# Design review: a minibinder against UlaD

The target was 3-keto-L-gulonate-6-phosphate decarboxylase UlaD, an enzyme of bacterial ascorbate breakdown. Its site was a mostly helical surface with an adjoining loop.

Target sequence: MSLPMLQVALDNQTMDSAYETTRLIAEEVDIIEVGTILCVGEGVRAVRDLKALYPHKIVLADAKIADAGKILSRMCFEANADWVTVICCADINTAKGALDVAKEFNGDVQIELTGYWTWEQAQQWRDAGIGQVVYHRSRDAQAAGVAWGEADITAIKRLSDMGFKVTVTGGLALEDLPLFKGIPIHVFIAGRSIRDAASPVEAARQFKRSIAELWG

Starting binder, 89 residues: MNKKELLKELKERIKNLSEEEQKKAKKIVKDSLKWGKEKELYKLPPSEFLSAIIDYVQKNYKEDDKPLVPILQAFLMGFTEKEIKELFK

Co-folded model of the target and the binder:
Amino acid sequence: MSLPMLQVALDNQTMDSAYETTRLIAEEVDIIEVGTILCVGEGVRAVRDLKALYPHKIVLADAKIADAGKILSRMCFEANADWVTVICCADINTAKGALDVAKEFNGDVQIELTGYWTWEQAQQWRDAGIGQVVYHRSRDAQAAGVAWGEADITAIKRLSDMGFKVTVTGGLALEDLPLFKGIPIHVFIAGRSIRDAASPVEAARQFKRSIAELWG
Amino acid sequence: MNKKELLKELKERIKNLSEEEQKKAKKIVKDSLKWGKEKELYKLPPSEFLSAIIDYVQKNYKEDDKPLVPILQAFLMGFTEKEIKELFK
């Protein structure tokens, strides 16, 4: 079982704000995410510039592509993104188009499971060759204090059993990691738990140590 | 990591490059700084300055310009031109 990777989400509006985080912790994580807010605020320049600064890291464009899959994914991959996201409500042909472009650049597509989706759709993504999904505990659930539960674990296991590499996100704290022990998690995304910590460097290192202890 | 600690780390990364790579990095730094002064990039916000330097280097140098990465990170951290040149001494 491979060690899960650690991803930091840059949900900043500007590059200058995003750099306040990356200059501290970029070397402590495996994946740098250009969050949707940053994609809107700075365009694909955010992707290009972050990949130029950290060429040895995976740079993910969390574009949440909903339509125009070939066009939008090409913009991201031409800016040197490694991965892009397509939102789960998108038409299957949008996801297929984004995947076709991803293959041209030796990149990949993740389906972002934010909102309503069905197991029939999940099978359609697998049939289309999509290999990655992002399982999200919503910001509203987080704000309401809704914890990770048995239903989440069951869904994540089922997605993994279908052959997806599963990324887990949504207010993830260090103490949540043991809940996922024994599941072949691809990526854990931490945002505020790292960015807003007293020492973002130590927070990132604590995540990596816990991952190594639990899956190593 | 404070600026002093970062400077020490960046110097170490540069010293671990081959002599040929160090020579190339020094030339790229010199050319980029000269171009940046001619374009008055120092008047831009840091992210815009960095973006312009990245664009210039990508248009003018090949992919194996990996020795640039510590220099670009130094620009990000707000090092002066003098401090960046010290990385190669």

On the target, one helical stretch presented M15, D16, Y19 and R23, and another presented R45, R48, D49, A52 and L53, leading into the loop around P55. The binder met them mainly through helices 3 and 4. All structures and outcomes here were computed predictions, not measurements. Each mutant was built from and compared with the template, meaning the best design so far.

## Helix 3 and the following loop

The first mutant combined P46D, I54M and D55A in helix 3. Binder P46 had grazed target D16, I54 had rested against D49 and A52, and D55 had formed a salt bridge with R48. Applied to this binder, the replacements were predicted to be highly detrimental to binding. No reliable placement on the target emerged. Losing the salt bridge was a plausible cause, though the three effects could not be separated.

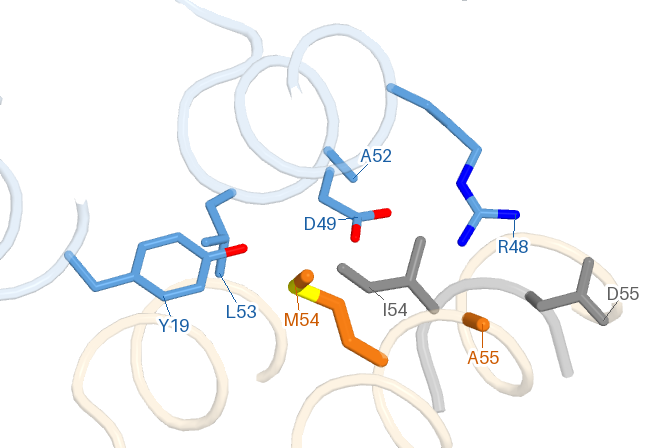
I54M and D55A overlaid on the template's pose near target Y19, R48, D49, A52 and L53, with old side chains gray, new ones orange and target residues blue. The close-ups each come from a single predicted structure, whose polar contacts are dashed; a bond that most other predictions lack is treated as absent in the text.

Y61F removed the hydroxyl from a binder loop residue that had no consistent target contact. This replacement was expected to weaken the complex. The mutant's position on the target became uncertain, which the contacts did not explain.

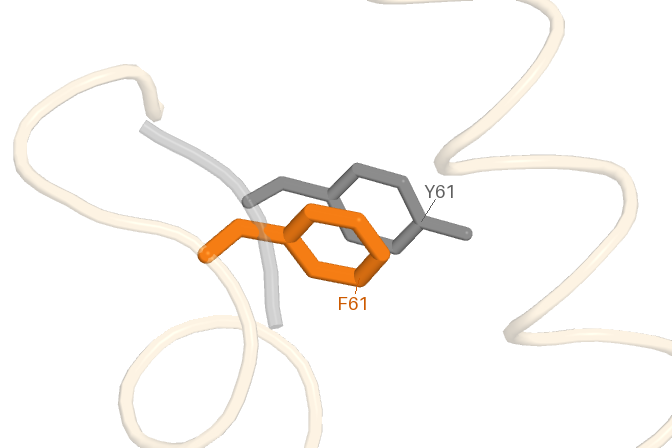
Y61F, with no target residue near enough to draw.

## Helices 2 and 4

W35Y and G36A changed helix 2 residues without lasting target contacts, while V69A shortened a helix 4 side chain lying against target P55. The mutant's predicted grip was far tighter than before, and it became the template. A69 still touched P55, and Y35 and A36 stayed off the target. A smaller side chain may have let helix 4 settle better against the loop, but this mutant alone could not assign the credit.

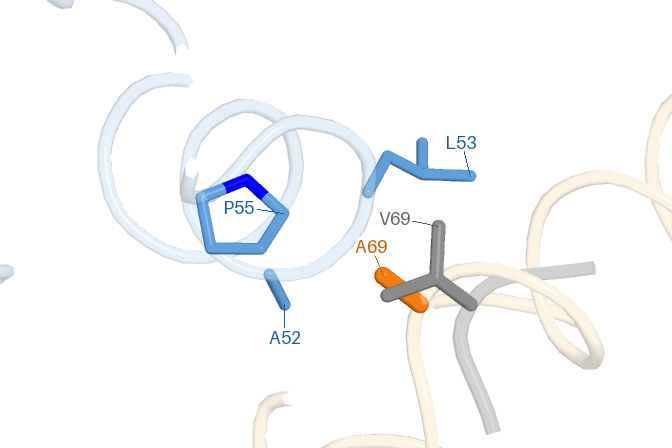
V69A beside target A52, L53 and P55.

L72D put a carboxylate in helix 4 where leucine had nestled against target A52 and L53. As modeled, it appeared to impair binding severely. No dependable complex was found, probably because a charged group is costly to bury against two nonpolar side chains.

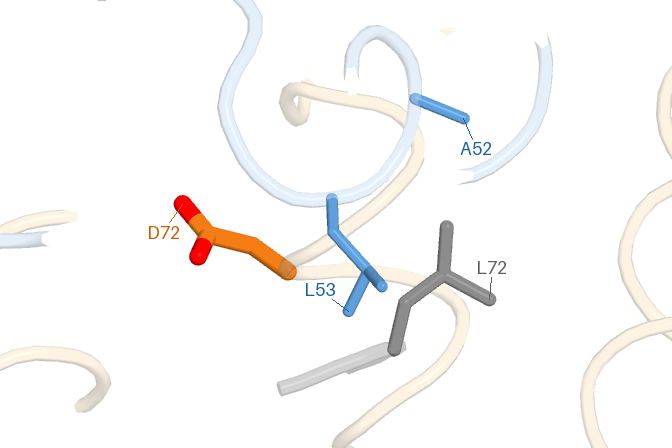
L72D overlaid on the template's pose beside target A52 and L53.

## Contacts around target D16, R48 and P55

S47H replaced a helix 3 serine that touched target M15, D16 and Y19 and hydrogen-bonded to D16 through both backbone and side chain. The computed verdict was that it destabilized binding. Histidine kept those neighbors and one hydrogen bond, but the backbone bond disappeared, as did the contact between binder M1 and target E27. The ring may have shifted how the binder sat.

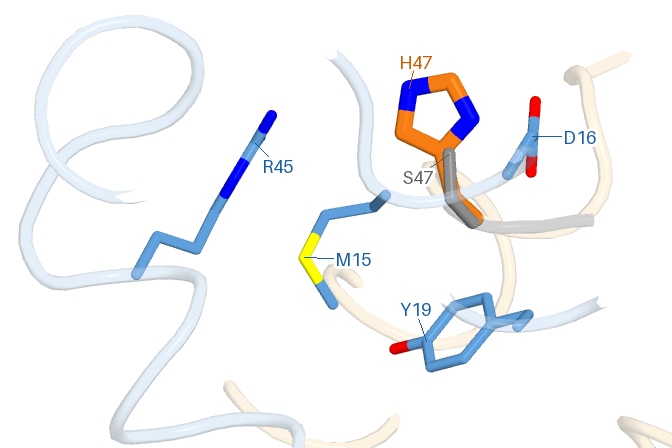
S47H among target M15, D16, Y19 and R45.

K66R exchanged one basic residue for another in helix 4, where the lysine leaned on target P55. It had essentially no effect on predicted binding and was not carried forward. Arginine kept the contact, suggesting that either long side chain could serve.

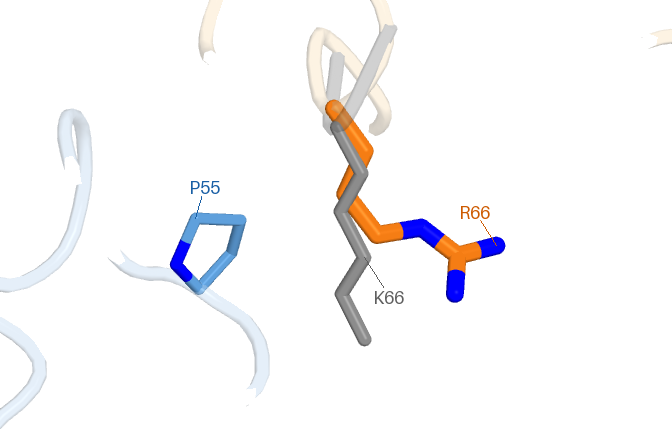
K66R next to target P55.

M1V, S47Y and M77W came together. Binder M1 had touched target E27, S47 had held its bonds to D16, and M77 in helix 4 had lain against R23. In this binder, the set was predicted to be roughly neutral for binding, and the template stayed. V1 made no stable contact and Y47 touched only Y19, but W77 reached target L24 as well as R23, and binder L50 picked up target L53. The added nonpolar contact may have offset the lost hydrogen bonds.

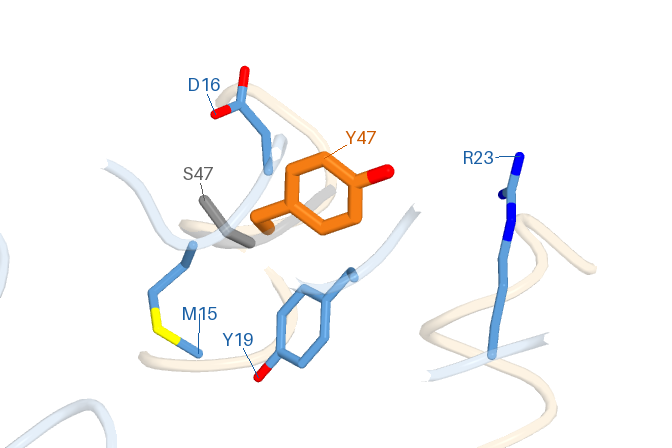
S47Y with target M15, D16, Y19 and R23.

D55L placed a hydrocarbon side chain at the helix 3 position that paired with target R48. It was expected to weaken the complex greatly. The mutant could not be placed with confidence. Leucine cannot balance arginine's charge, so this single replacement pointed to the salt bridge as important, consistent with the earlier mutant containing D55A.

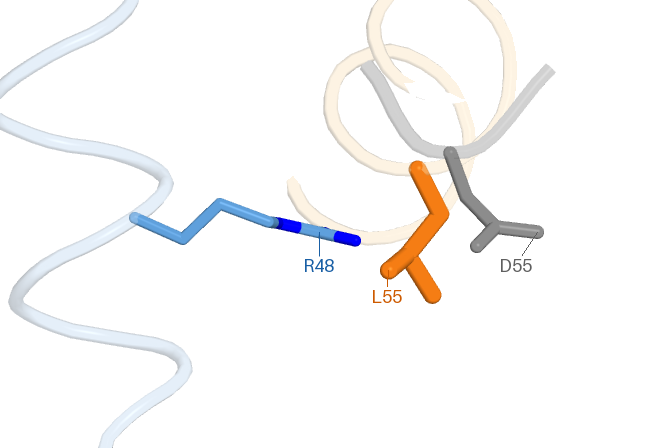
D55L overlaid on the template's pose opposite target R48.

S47K, I54K and A69W altered the serine bonded to target D16, the isoleucine spanning R48, D49 and A52, and the alanine against P55. The modeled grip was far looser than before. No clear binding arrangement remained. Lysine near target R48 could have been repelled, and tryptophan could have crowded P55, but neither was tested alone.

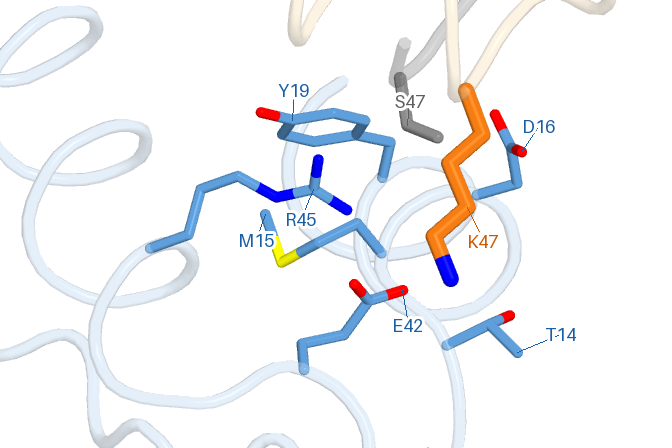
S47K overlaid on the template's pose near target T14, M15, D16, Y19, E42 and R45.

## Helix 1 and the interface rim

L7K introduced a charge at a helix 1 position with no regular target contact. In the model it appeared to enhance binding, and this mutant became the template. K7 also stayed off the target. However, the backbone of binder M1 gained a hydrogen bond to target E28, and binder E5 formed a salt bridge with R205. Meanwhile binder S51 lost its hydrogen bond to target R48, and Q58 eased away from that arginine. The benefit was probably indirect, through a repositioned N-terminus.

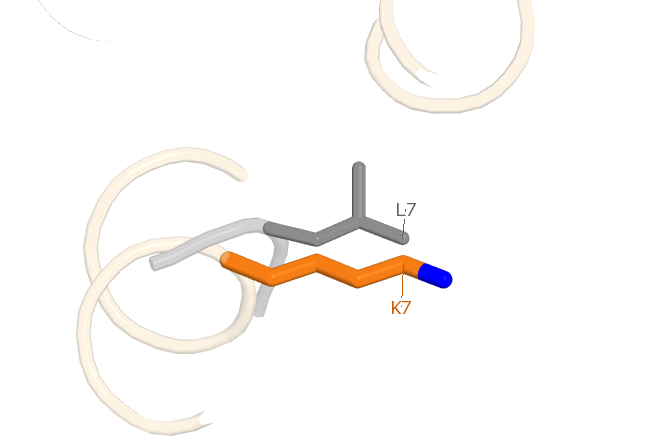
L7K, with no target residue within drawing distance.

E48D in helix 3 was combined with the loop replacements E63Q and K89E. None of the old residues consistently touched the target in this template. The predicted effect on binding was destabilizing. Binder D48 gained a salt bridge and S51 a hydrogen bond, both with target R45, but the new links to E28 and R205 were lost, along with the packing of binder Q73 against target L53. The gains at R45 apparently did not cover those losses.

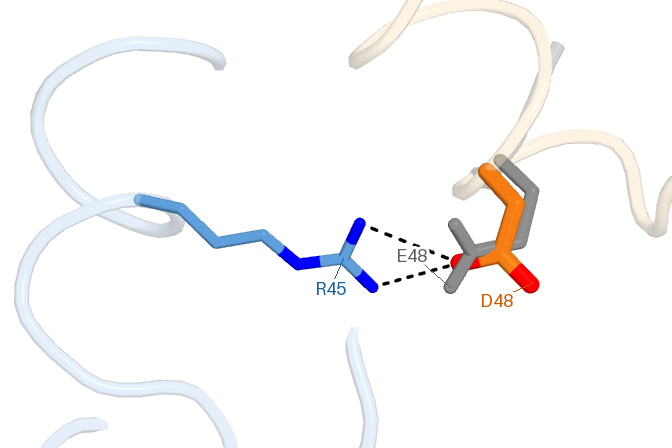
E48D facing target R45.

## The central face of helices 3 and 4

A69V restored the original valine where alanine touched target P55. It sharply weakened predicted binding. Valine still met P55, but binder Q73 no longer packed against target L53 and M1 lost its bond to E28, although S51 regained its bond to R48. This isolated position 69 and suggested that V69A had contributed to the earlier gain. Alanine's smaller size and stronger helix preference were both possible reasons.

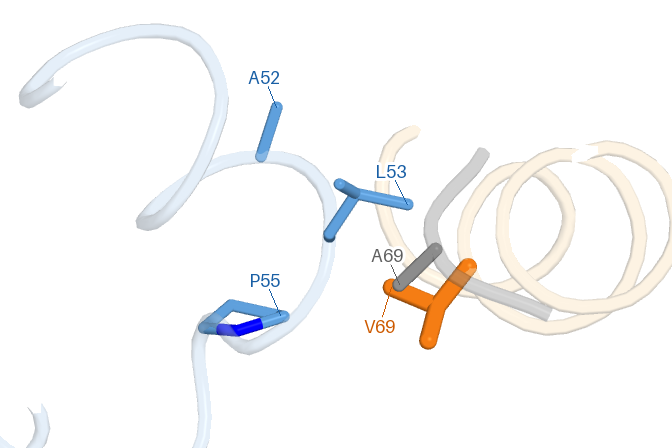
A69V beside target A52, L53 and P55.

The next mutant carried L50V, I54D and Q73V. Binder L50 had touched target Y19, I54 had covered R48, D49 and A52, and Q73 had lain against L53 and Y54 while hydrogen-bonding to the L53 backbone. Together, the replacements were predicted to be very harmful to binding. V50 traded Y19 for D49 and L53, and V73 kept its packing without the hydrogen bond. D54 paired with R48 but sat near the like-charged D49, so repulsion may have compounded the lost contacts.

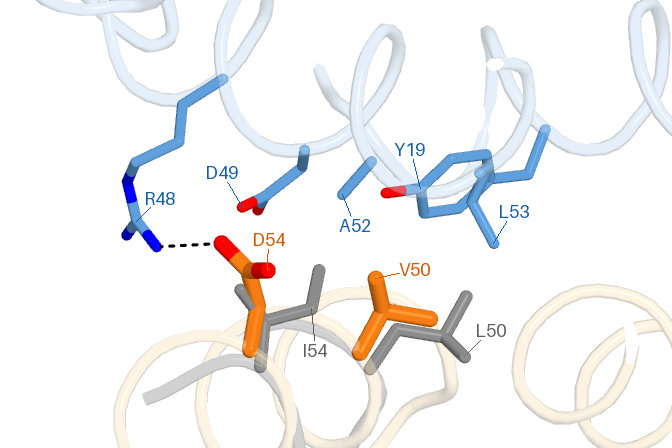
I54D and L50V with target Y19, R48, D49, A52 and L53.

Q58Y put an aromatic ring in helix 3 where glutamine only brushed target R48. It was expected to leave the strength of the complex about the same, and was not kept. Tyrosine lay against R48 and binder S51 bonded to that arginine again, while M1 lost its bond to target E28. These changes may have canceled out.

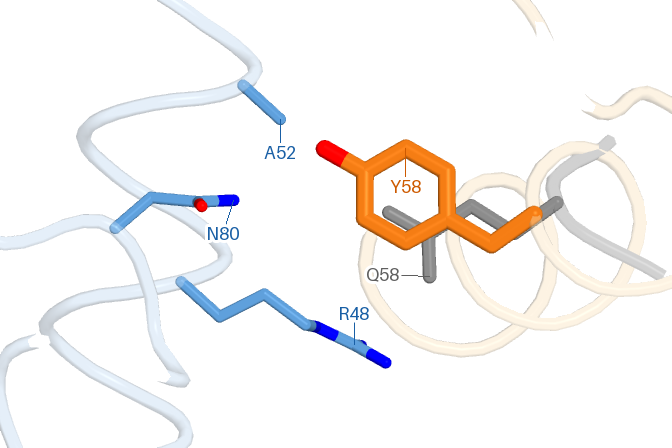
Q58Y near target R48, A52 and N80.

Y35W and A69V, both reversions, were joined by E83D in helix 5. Of the old residues, only A69 steadily touched the target, at P55. The computed grip was much looser than the template's. V69 kept that contact and the other two made none, but binder M1 lost its hold on target L24, E27 and E28. Given its effect alone, A69V could have accounted for the decline.

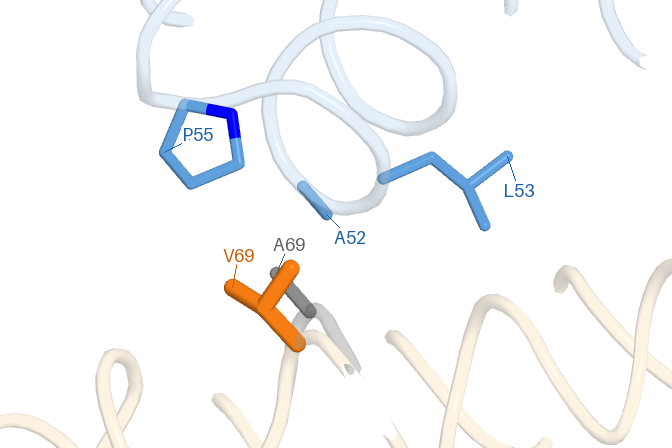
A69V with target A52, L53 and P55.

E48V, S51A and I54V all fell in helix 3. E48 had lacked a regular partner, S51 had hydrogen-bonded to target D49, and I54 had touched R48, D49 and A52. The modeled combination appeared to impair binding heavily. V48 made no lasting contact, A51 touched R45 and bonded to R48 through its backbone, and V54 reached only R48 and A52. Binder M1 also lost its bond to E28. Giving up both contacts with D49 was a likely contributor.

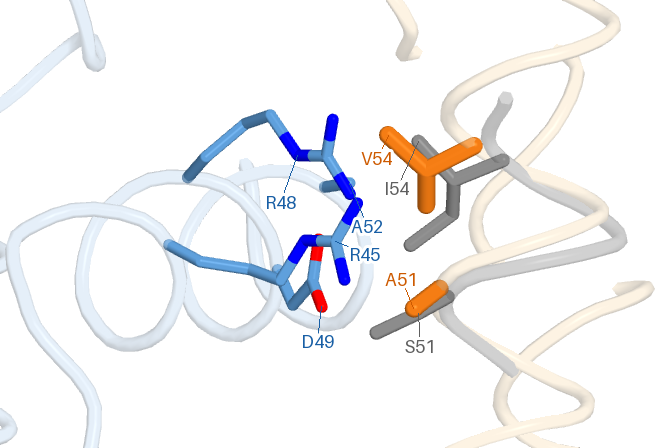
I54V and S51A opposite target R45, R48, D49 and A52.

E48W, L50Y and L76M replaced the unpartnered glutamate, the leucine against target Y19, and a helix 4 leucine touching Y19, R23 and L53. The model's verdict was that they destabilized binding. Y50 and M76 kept the same neighbors, and binder W48, S47 and S51 all engaged target R45. However, M1 lost its bond to E28 and Q73 its packing against L53. As in the E48D mutant, engaging R45 may have come at the expense of more useful contacts.

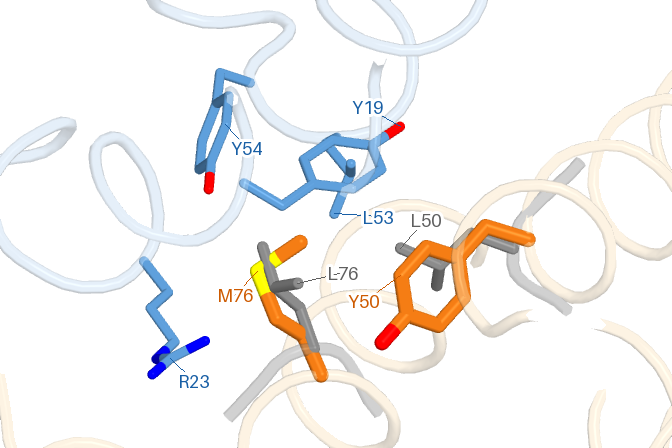
L76M and L50Y among target Y19, R23, L53 and Y54.

## The whole interface

The best design was the template established by L7K. It carried L7K, W35Y, G36A and V69A, had a confidently modeled interface, and was predicted to bind far better than the starting binder.

Final sequence: MNKKELKKELKERIKNLSEEEQKKAKKIVKDSLKYAKEKELYKLPPSEFLSAIIDYVQKNYKEDDKPLAPILQAFLMGFTEKEIKELFK

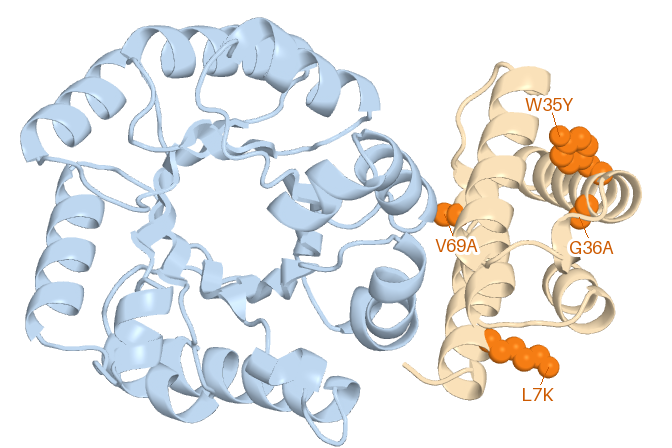
The final complex, with the target pale blue, the binder pale orange and side chains that differ from the start as orange spheres.

On binder helix 3, the predictions favored an acidic residue at 55 opposite target R48, and serine over histidine at 47 beside D16. They also supported keeping L50 against Y19, a small hydrogen-bonding S51 at D49, and nonpolar I54 across R48, D49 and A52, although these three were only changed in combinations.

On helix 4, they favored a small alanine at 69 against target P55 and a hydrophobic residue at 72 against A52 and L53. Binder Q73, bonded to the L53 backbone, and nonpolar L76 and M77 near R23 completed that face, on less direct evidence. In helix 1, lysine was preferred to leucine at 7, and came with links from binder M1 and E5 to target E28 and R205.

The predictions argued against an acid at binder position 72, valine at 69, phenylalanine at 61 and removal of the charge at 55. Mutants with a charged residue at 54, or with new contacts to target R45 gained at a cost elsewhere, were also disfavored.